A helical surface that mixes charged and polar side chains with exposed hydrocarbon poses an awkward chemical problem: a binder has to cover the greasy parts without stranding the polar groups it buries along the way. Here that surface belongs to a Bacillaceae protein annotated as group-specific protein, and the binder is a 124-residue nanobody. All structures and effects below come from computational prediction, and none has been confirmed by experiment.

Target sequence: MKPQTKERAEIIYSMLGQIIQKESASENELNRLTEICQLLKEDVEVGEKTSGVLDDLCEFGEKALQLNSDKQREEFIQQENRKLEEYYEHFKILLEGK

Starting nanobody: QVQLQESGGGLVQAGGSLRLSCAASGRIFGILNFGWFRQAPGKEREFVATVRWFSGDTVYADFVKGRFTLSRDNAKNMVYLQMNSLKPEDTAVYYCGASDLVVSYLGVEQVKYWGQGTQVTVSS

Predicted structure:
Amino acid sequence: MKPQTKERAEIIYSMLGQIIQKESASENELNRLTEICQLLKEDVEVGEKTSGVLDDLCEFGEKALQLNSDKQREEFIQQENRKLEEYYEHFKILLEGK
Amino acid sequence: QVQLQESGGGLVQAGGSLRLSCAASGRIFGILNFGWFRQAPGKEREFVATVRWFSGDTVYADFVKGRFTLSRDNAKNMVYLQMNSLKPEDTAVYYCGASDLVVSYLGVEQVKYWGQGTQVTVSS
């Protein structure tokens, strides 16, 4: 992976870890996650499998940002916890180079 | 929560060697950097060495001057510090630290999780 692609993947990995641990995310955190997700989706170095994970992750972020309260976002994040862990594990494996 | 446990400290004569270990257990949520730090009596905790977890890239404090080597074993979630040519001024409690920041090296103020420390005493 080129340095910029790797850095973006590391940011997603770290942010997913924090969201999973807290079971919450602020609007600012979700905006940043979604922005980095969209940038990485357009990167020609990401493979088809990673592109599919990014589609799902961007959709998660967009849905969370459409909610009108922090309580609703927190509940949505808690409901999506299993999917978030799957995305997290994908990026961990990607960064490990396997 | 990440749990960090240091081991391998002890008493050694000047010129000797010690190998410190740091075991990371629990769920490592988004950790990107590990480091070694030390605190001598009456002094502030200071950076010794750091490693970027996925790349293996390392940075050392200037006072190390090639005497210490940081290594890692990703499969075992272990970080090591091989300390050679020890001097009395290396006497300190040594701490393992971890962070989820994308940085070239890990400073004391950037550490998110600390171990409890292991005492290293170098006699003259």

Numbering runs sequentially along each chain, without an antibody scheme, and every edit is in the nanobody.

At the start, CDR1 lays Phe29 against target Gly17, Ile20 and Gln21, and Leu32 against target Glu10 and Tyr13. Its Arg27 pairs with target Glu85, while the backbones of Ile28 and Gly30 hydrogen-bond to target Tyr88. CDR2 supplies Phe54 and an Arg52 salt bridge to target Glu10. From CDR3, Asp100 bonds to target Ser14 and Gln18, and Tyr113 to target Gln21. This design is the first baseline, meaning the best so far, on which each mutant is built and against which it is judged.

The first mutant, p.Ile31Thr in CDR1, is predicted to bind far worse. Ile31 only grazes target Tyr13, yet with threonine the model cannot place the nanobody reliably. So slight a contact does not explain the loss; perhaps a hydrophobic side chain here helps shape the loop.

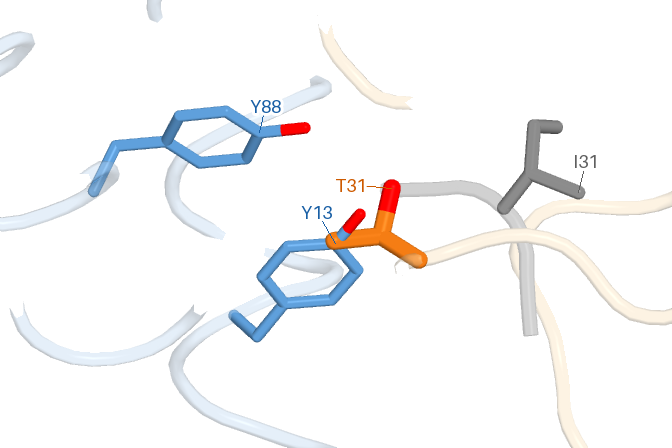
p.Ile31Thr overlaid on the baseline pose near target Tyr13 and Tyr88, with the old side chain gray, the new one orange and target residues blue. Only one of the repeated predictions is pictured each time, with dashes for its possible hydrogen bonds; the text follows the consensus of the predictions, so the two can differ.

With p.Leu101Gly in CDR3, predicted binding is essentially unchanged. Neither residue keeps a consistent contact with the target, so the leucine side chain appears dispensable. The edit is not kept.

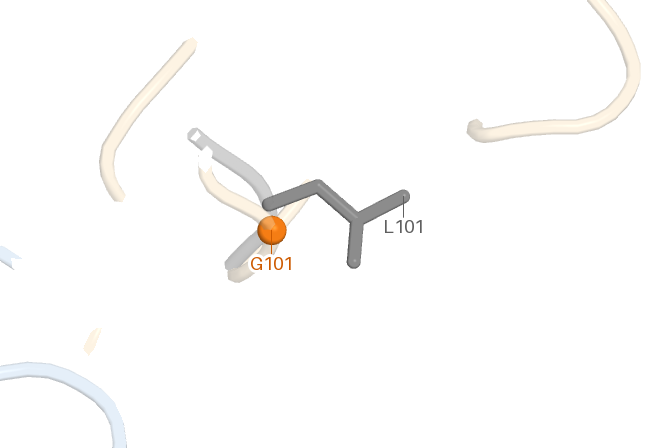
p.Leu101Gly, with no target residue near enough to draw.

Combining p.Leu32Tyr with p.Ser55Tyr in CDR2 makes the nanobody much less likely to bind, by the model. Leu32 had rested on target Glu10 and Tyr13, Ser55 had brushed target Lys6, and now no dependable binding mode emerges. Either new ring could be crowding the surface.

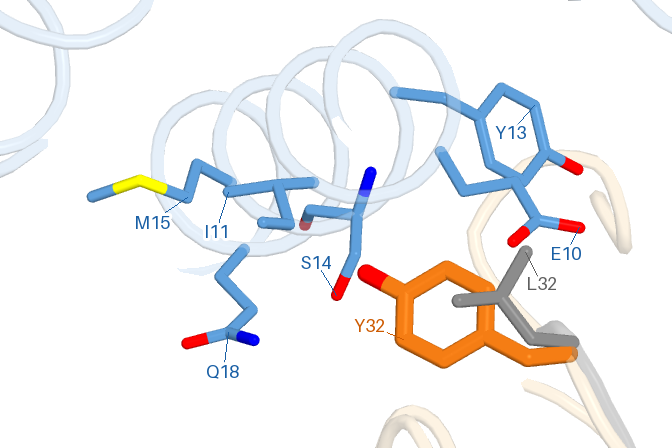
p.Leu32Tyr overlaid on the baseline pose near target Glu10, Tyr13 and Ser14.

For p.Gly30Ile with p.Leu32His, the prediction is much worse binding. The docking becomes uncertain, leaving no assurance of either Gly30's bond to target Tyr88 or the packing at 32. Isoleucine restricts a flexible backbone and histidine brings polarity to a hydrocarbon contact, but their effects cannot be separated.

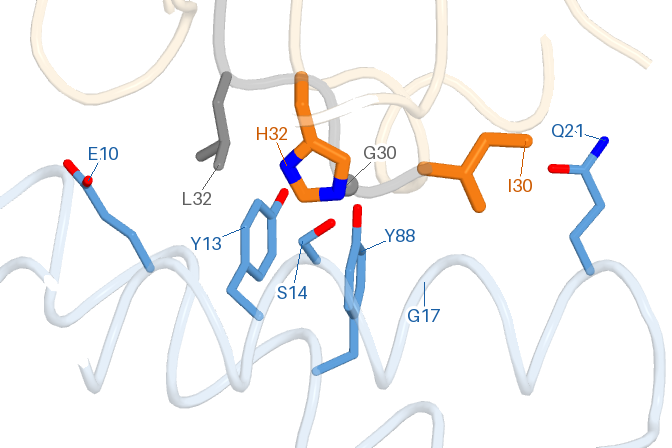
p.Gly30Ile and p.Leu32His with target Glu10, Tyr13, Ser14 and Tyr88.

The pair p.Gly30Tyr and p.Ile31Met is about as likely to bind as the baseline, by the model. The nanobody shifts: Tyr30 lies on target Gly17 and Gln18 in place of the backbone bond to Tyr88, and Met31 has no lasting contact. Binder Ile28 now packs against target Gly17, Ile20 and Gln21. New packing seems to offset what is lost, and the baseline stays.

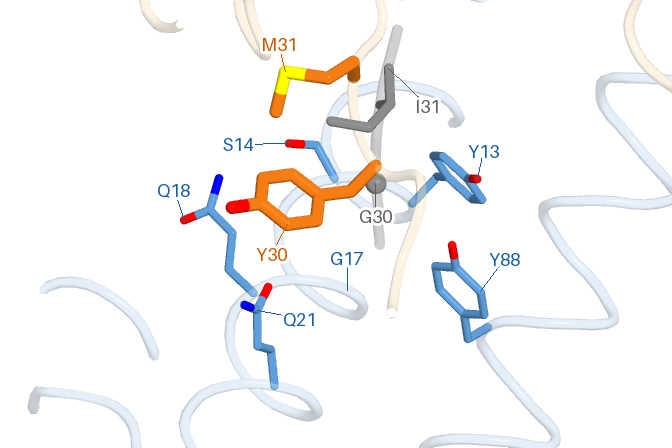
p.Gly30Tyr and p.Ile31Met with target Tyr13, Gly17, Gln18 and Tyr88.

Next, p.Phe54Gln with p.Val102Asn in CDR3 is predicted to bind much worse. Phe54 had covered target Tyr13, Leu95 and Glu96, while Val102 lightly touched target Glu7, Glu10 and Ile11. With two polar amides there, the model finds no convincing complex. Losing the aromatic cover is a plausible cause, though it is not tested alone.

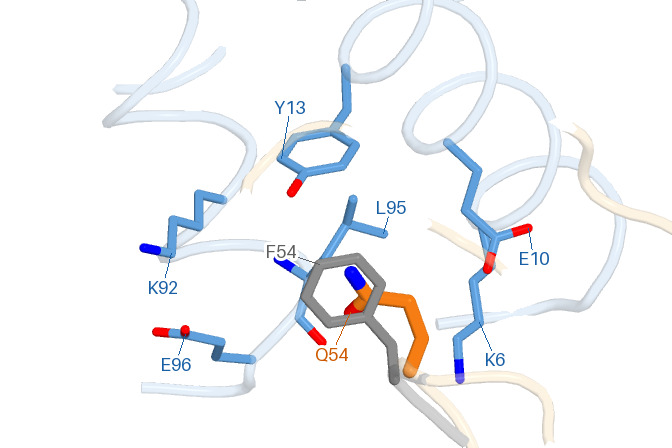
p.Phe54Gln overlaid on the baseline pose near target Tyr13, Leu95 and Glu96.

On its own, p.Ile31Phe leaves the nanobody far less likely to bind, by the model. The faint contact with target Tyr13 gives way to an unresolved pose. Since threonine also fares badly, size and shape probably matter here alongside hydrophobicity.

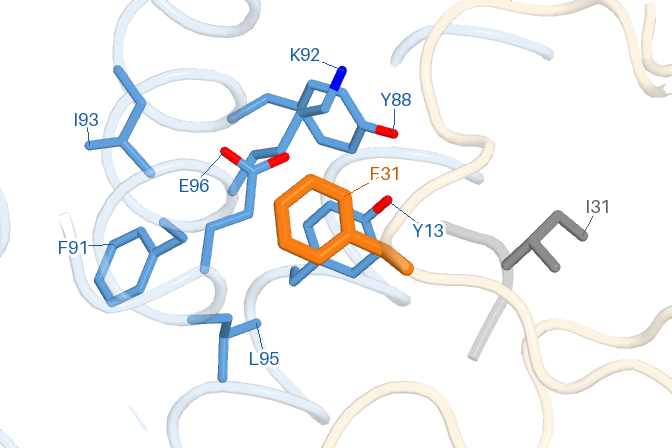
p.Ile31Phe overlaid on the baseline pose near target Tyr13, Tyr88 and Lys92.

Much worse binding is predicted for p.Gly30Met with p.Ile31Tyr. No trustworthy arrangement replaces the original contacts with target Tyr88 and Tyr13. The ring at 31 is a reasonable suspect, given the phenylalanine result, but Met30 may contribute.

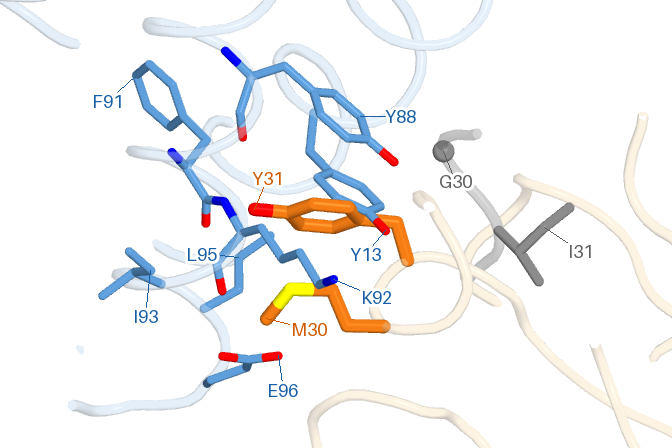
p.Gly30Met and p.Ile31Tyr overlaid on the baseline pose near target Tyr13, Tyr88 and Lys92.

The mutant carrying p.Ile31Val and p.Ser55Gly is predicted to bind better. Val31 still just grazes target Tyr13, as Gly55 does target Lys6, but binder Leu32 extends its packing to target Ser14. Trimming these side chains may let the loops settle more snugly, with valine keeping position 31 hydrophobic. Neither edit can claim the gain alone, and both enter the baseline.

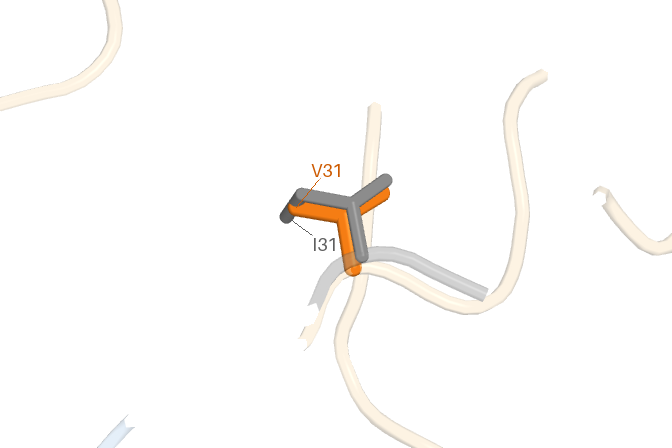
p.Ile31Val, with no target residue within drawing range.

Predicted binding holds level with p.Leu32Ile. The isomer covers the same target residues, Glu10, Tyr13 and Ser14, and binder Val102 picks up target Ile11 without any net benefit. Either branched hydrocarbon seems to serve, and leucine stays.

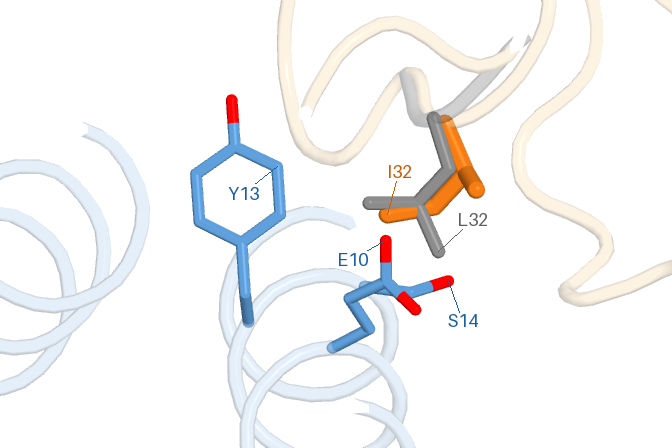
p.Leu32Ile against target Glu10, Tyr13 and Ser14.

Together, the CDR3 edits p.Asp100Asn and p.Tyr105Arg make binding more likely, by the model. Asn100 retains the backbone bond to target Ser14 and the packing on Gln18, although the hydrogen bond to Gln18 disappears. Position 105 has no stable contact before or after. The contacts therefore do not explain the gain, but both edits make the nanobody more positive, which may suit this glutamate-rich target. Both are carried forward.

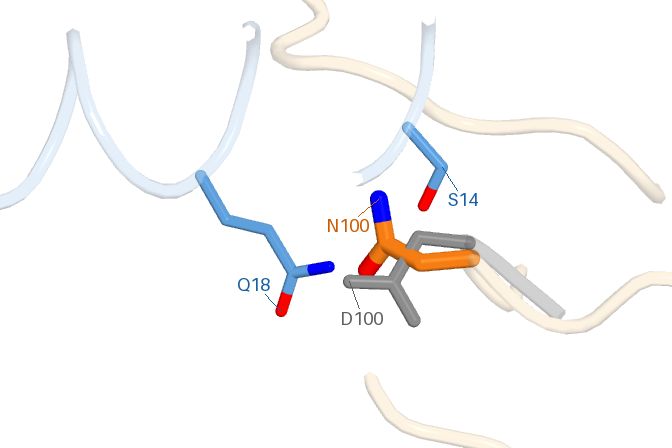
p.Asp100Asn beside target Ser14 and Gln18.

With p.Arg52Thr and p.Val102Lys, the nanobody is predicted to bind far worse. Arg52 had bridged to target Glu10, despite lying near the like-charged Lys6, and Val102 had packed on target Glu7. The mutant has no well-defined pose. Threonine cannot form that salt bridge, and lysine at 102 either fails to compensate or adds harm of its own.

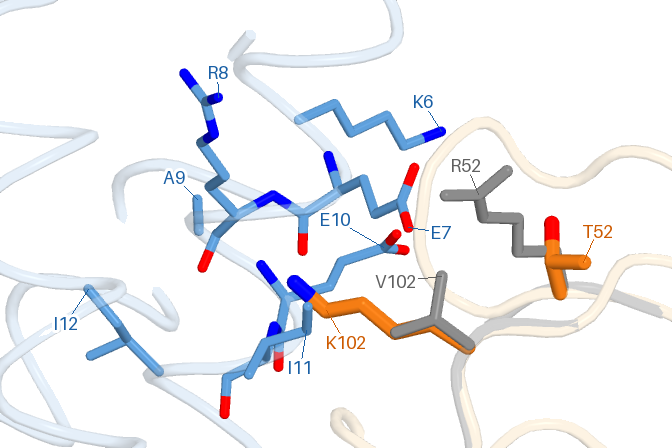
p.Arg52Thr and p.Val102Lys overlaid on the baseline pose near target Lys6, Glu7 and Glu10.

The double edit p.Val31Phe and p.Leu32Phe is much less likely to bind, by the model. Where the aliphatic pair met target Glu10, Tyr13 and Ser14, the rings yield no credible fit. Phe31 was already damaging alone, so this says little about Phe32.

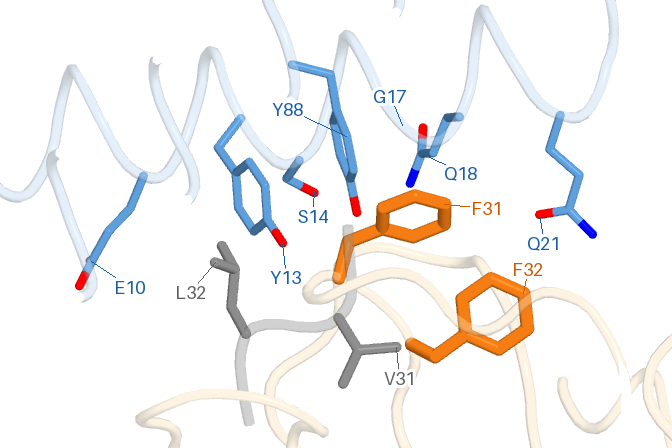
p.Val31Phe and p.Leu32Phe with target Glu10, Tyr13 and Ser14.

Pairing p.Gly30Phe with p.Phe54Tyr gives far worse predicted binding. In this baseline, Gly30's backbone bonds to target Ser14 and Tyr88, and Phe54 adds a backbone bond to target Lys6 to its packing. The mutant's placement is too uncertain to trace these contacts. Added bulk at either closely held position could be responsible.

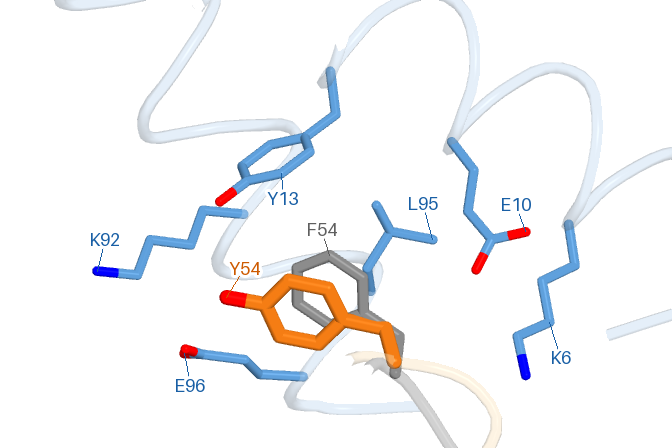
p.Phe54Tyr overlaid on the baseline pose near target Lys6, Tyr13, Leu95 and Glu96.

By the model, p.Val102Pro makes binding far less likely. Valine had packed on target Glu7, and with proline the complex no longer settles. Proline removes a backbone NH and constrains the chain, so a distorted CDR3 may matter more than that modest contact.

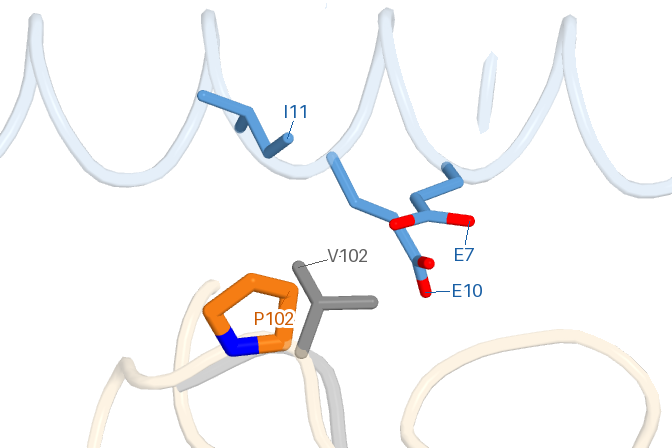
p.Val102Pro overlaid on the baseline pose near target Glu7, Glu10 and Ile11.

In CDR1, p.Phe29Tyr is predicted to bind about equally well. Tyrosine keeps the packing on target Gly17, Ile20 and Gln21, reaches Tyr88 and hydrogen-bonds to Glu85. The new bond may only repay the cost of taking the hydroxyl out of water. The baseline is unchanged.

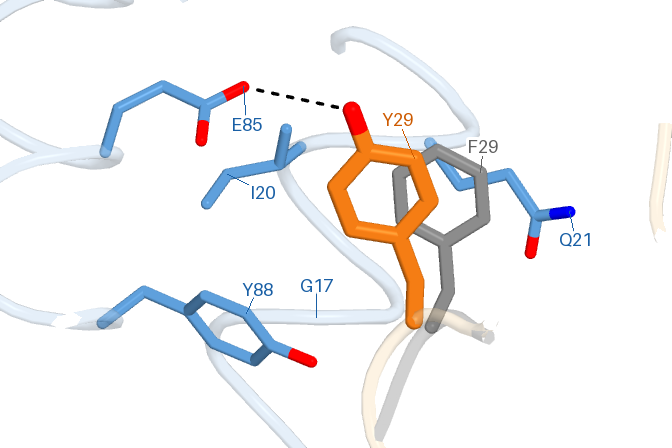
p.Phe29Tyr with target Gly17, Ile20, Gln21, Glu85 and Tyr88.

At the same position, p.Phe29Met is predicted to bind better. Methionine holds on to target Gly17 and Ile20 and trades Gln21 for Tyr88, while binder Asn100 gains a hydrogen bond to target Gln18. Gly17 has no side chain and leaves a hollow on the helix, which a flexible nonpolar chain may fill more comfortably than either ring. Met29 joins the baseline.

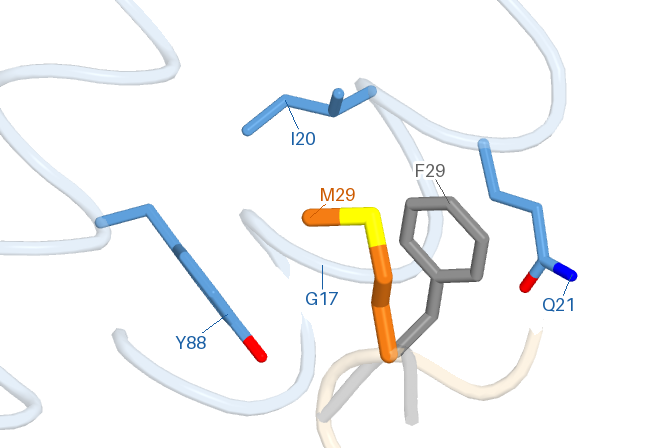
p.Phe29Met with target Gly17, Ile20, Gln21 and Tyr88.

The combination of p.Phe54Tyr and p.Val102Ile is far less likely to bind, by the model. Tyr54 keeps the phenylalanine's contacts and adds a hydrogen bond to target Tyr13, and Ile102 spreads from target Glu7 to Glu10 and Ile11. Binder Ile28 and Met29 also gain contacts, with target Tyr88 and Gln21 respectively. None of this accounts for the drop, a reminder that a busier interface need not be a better one.

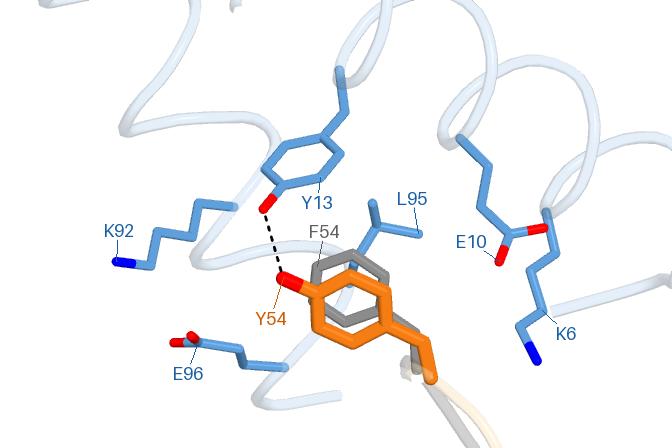
p.Phe54Tyr with target Lys6, Tyr13, Leu95 and Glu96.

For p.Ile28Tyr with p.Gly30Leu, predicted binding is much worse. Ile28 had only skimmed target Gln21, whereas Gly30 bonded to target Ser14 and Tyr88, and the enlarged loop finds no secure position. Leucine might obstruct that close backbone approach, but Tyr28 cannot be ruled out.

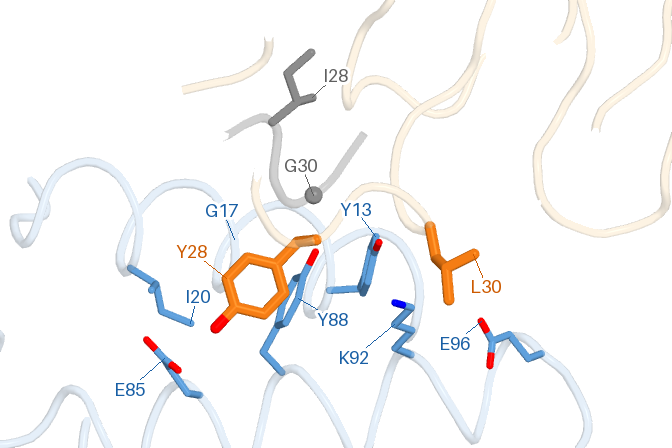
p.Ile28Tyr and p.Gly30Leu overlaid on the baseline pose near target Tyr13, Gly17, Ile20 and Tyr88.

The best design overall carries p.Phe29Met, p.Ile31Val, p.Ser55Gly, p.Asp100Asn and p.Tyr105Arg. It is predicted to bind far better than the starting nanobody, with moderate confidence in the modelled interface.

Final nanobody: QVQLQESGGGLVQAGGSLRLSCAASGRIMGVLNFGWFRQAPGKEREFVATVRWFGGDTVYADFVKGRFTLSRDNAKNMVYLQMNSLKPEDTAVYYCGASNLVVSRLGVEQVKYWGQGTQVTVSS

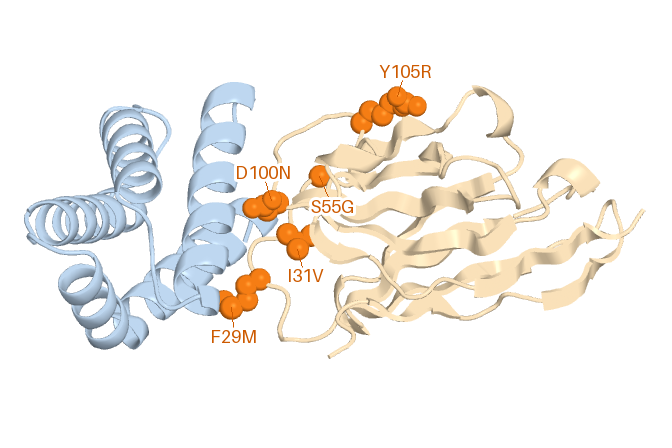
The final complex, with the target pale blue, the binder pale orange and side chains that differ from the start as orange spheres.

For this target, the predictions favor a compact, largely aliphatic CDR1. That means flexible methionine at binder position 29 over target Gly17, Ile20 and Tyr88, a small hydrophobe at 31, and leucine or isoleucine at 32 against target Glu10, Tyr13 and Ser14. Glycine is the safest choice at 30, where the backbone bonds to target Ser14 and Tyr88; the only tolerated replacement, tyrosine, comes with Met31 and a shifted pose.

In CDR2 they favor keeping Arg52 opposite target Glu10 and Phe54 over target Tyr13, Leu95 and Glu96, though neither is edited alone, and Gly55 in company with Val31. In CDR3 they favor Val102 against target Glu7 and the pairing of Asn100 with Arg105, while the polar groups of Asn100, Lys112 and Tyr113 meet target Gln18 and Gln21. The clearest things to avoid are threonine or phenylalanine at 31 and proline at 102. Rings at 32, tyrosine or glutamine at 54 and other replacements at 102 are suspect too, although that evidence comes only from paired edits.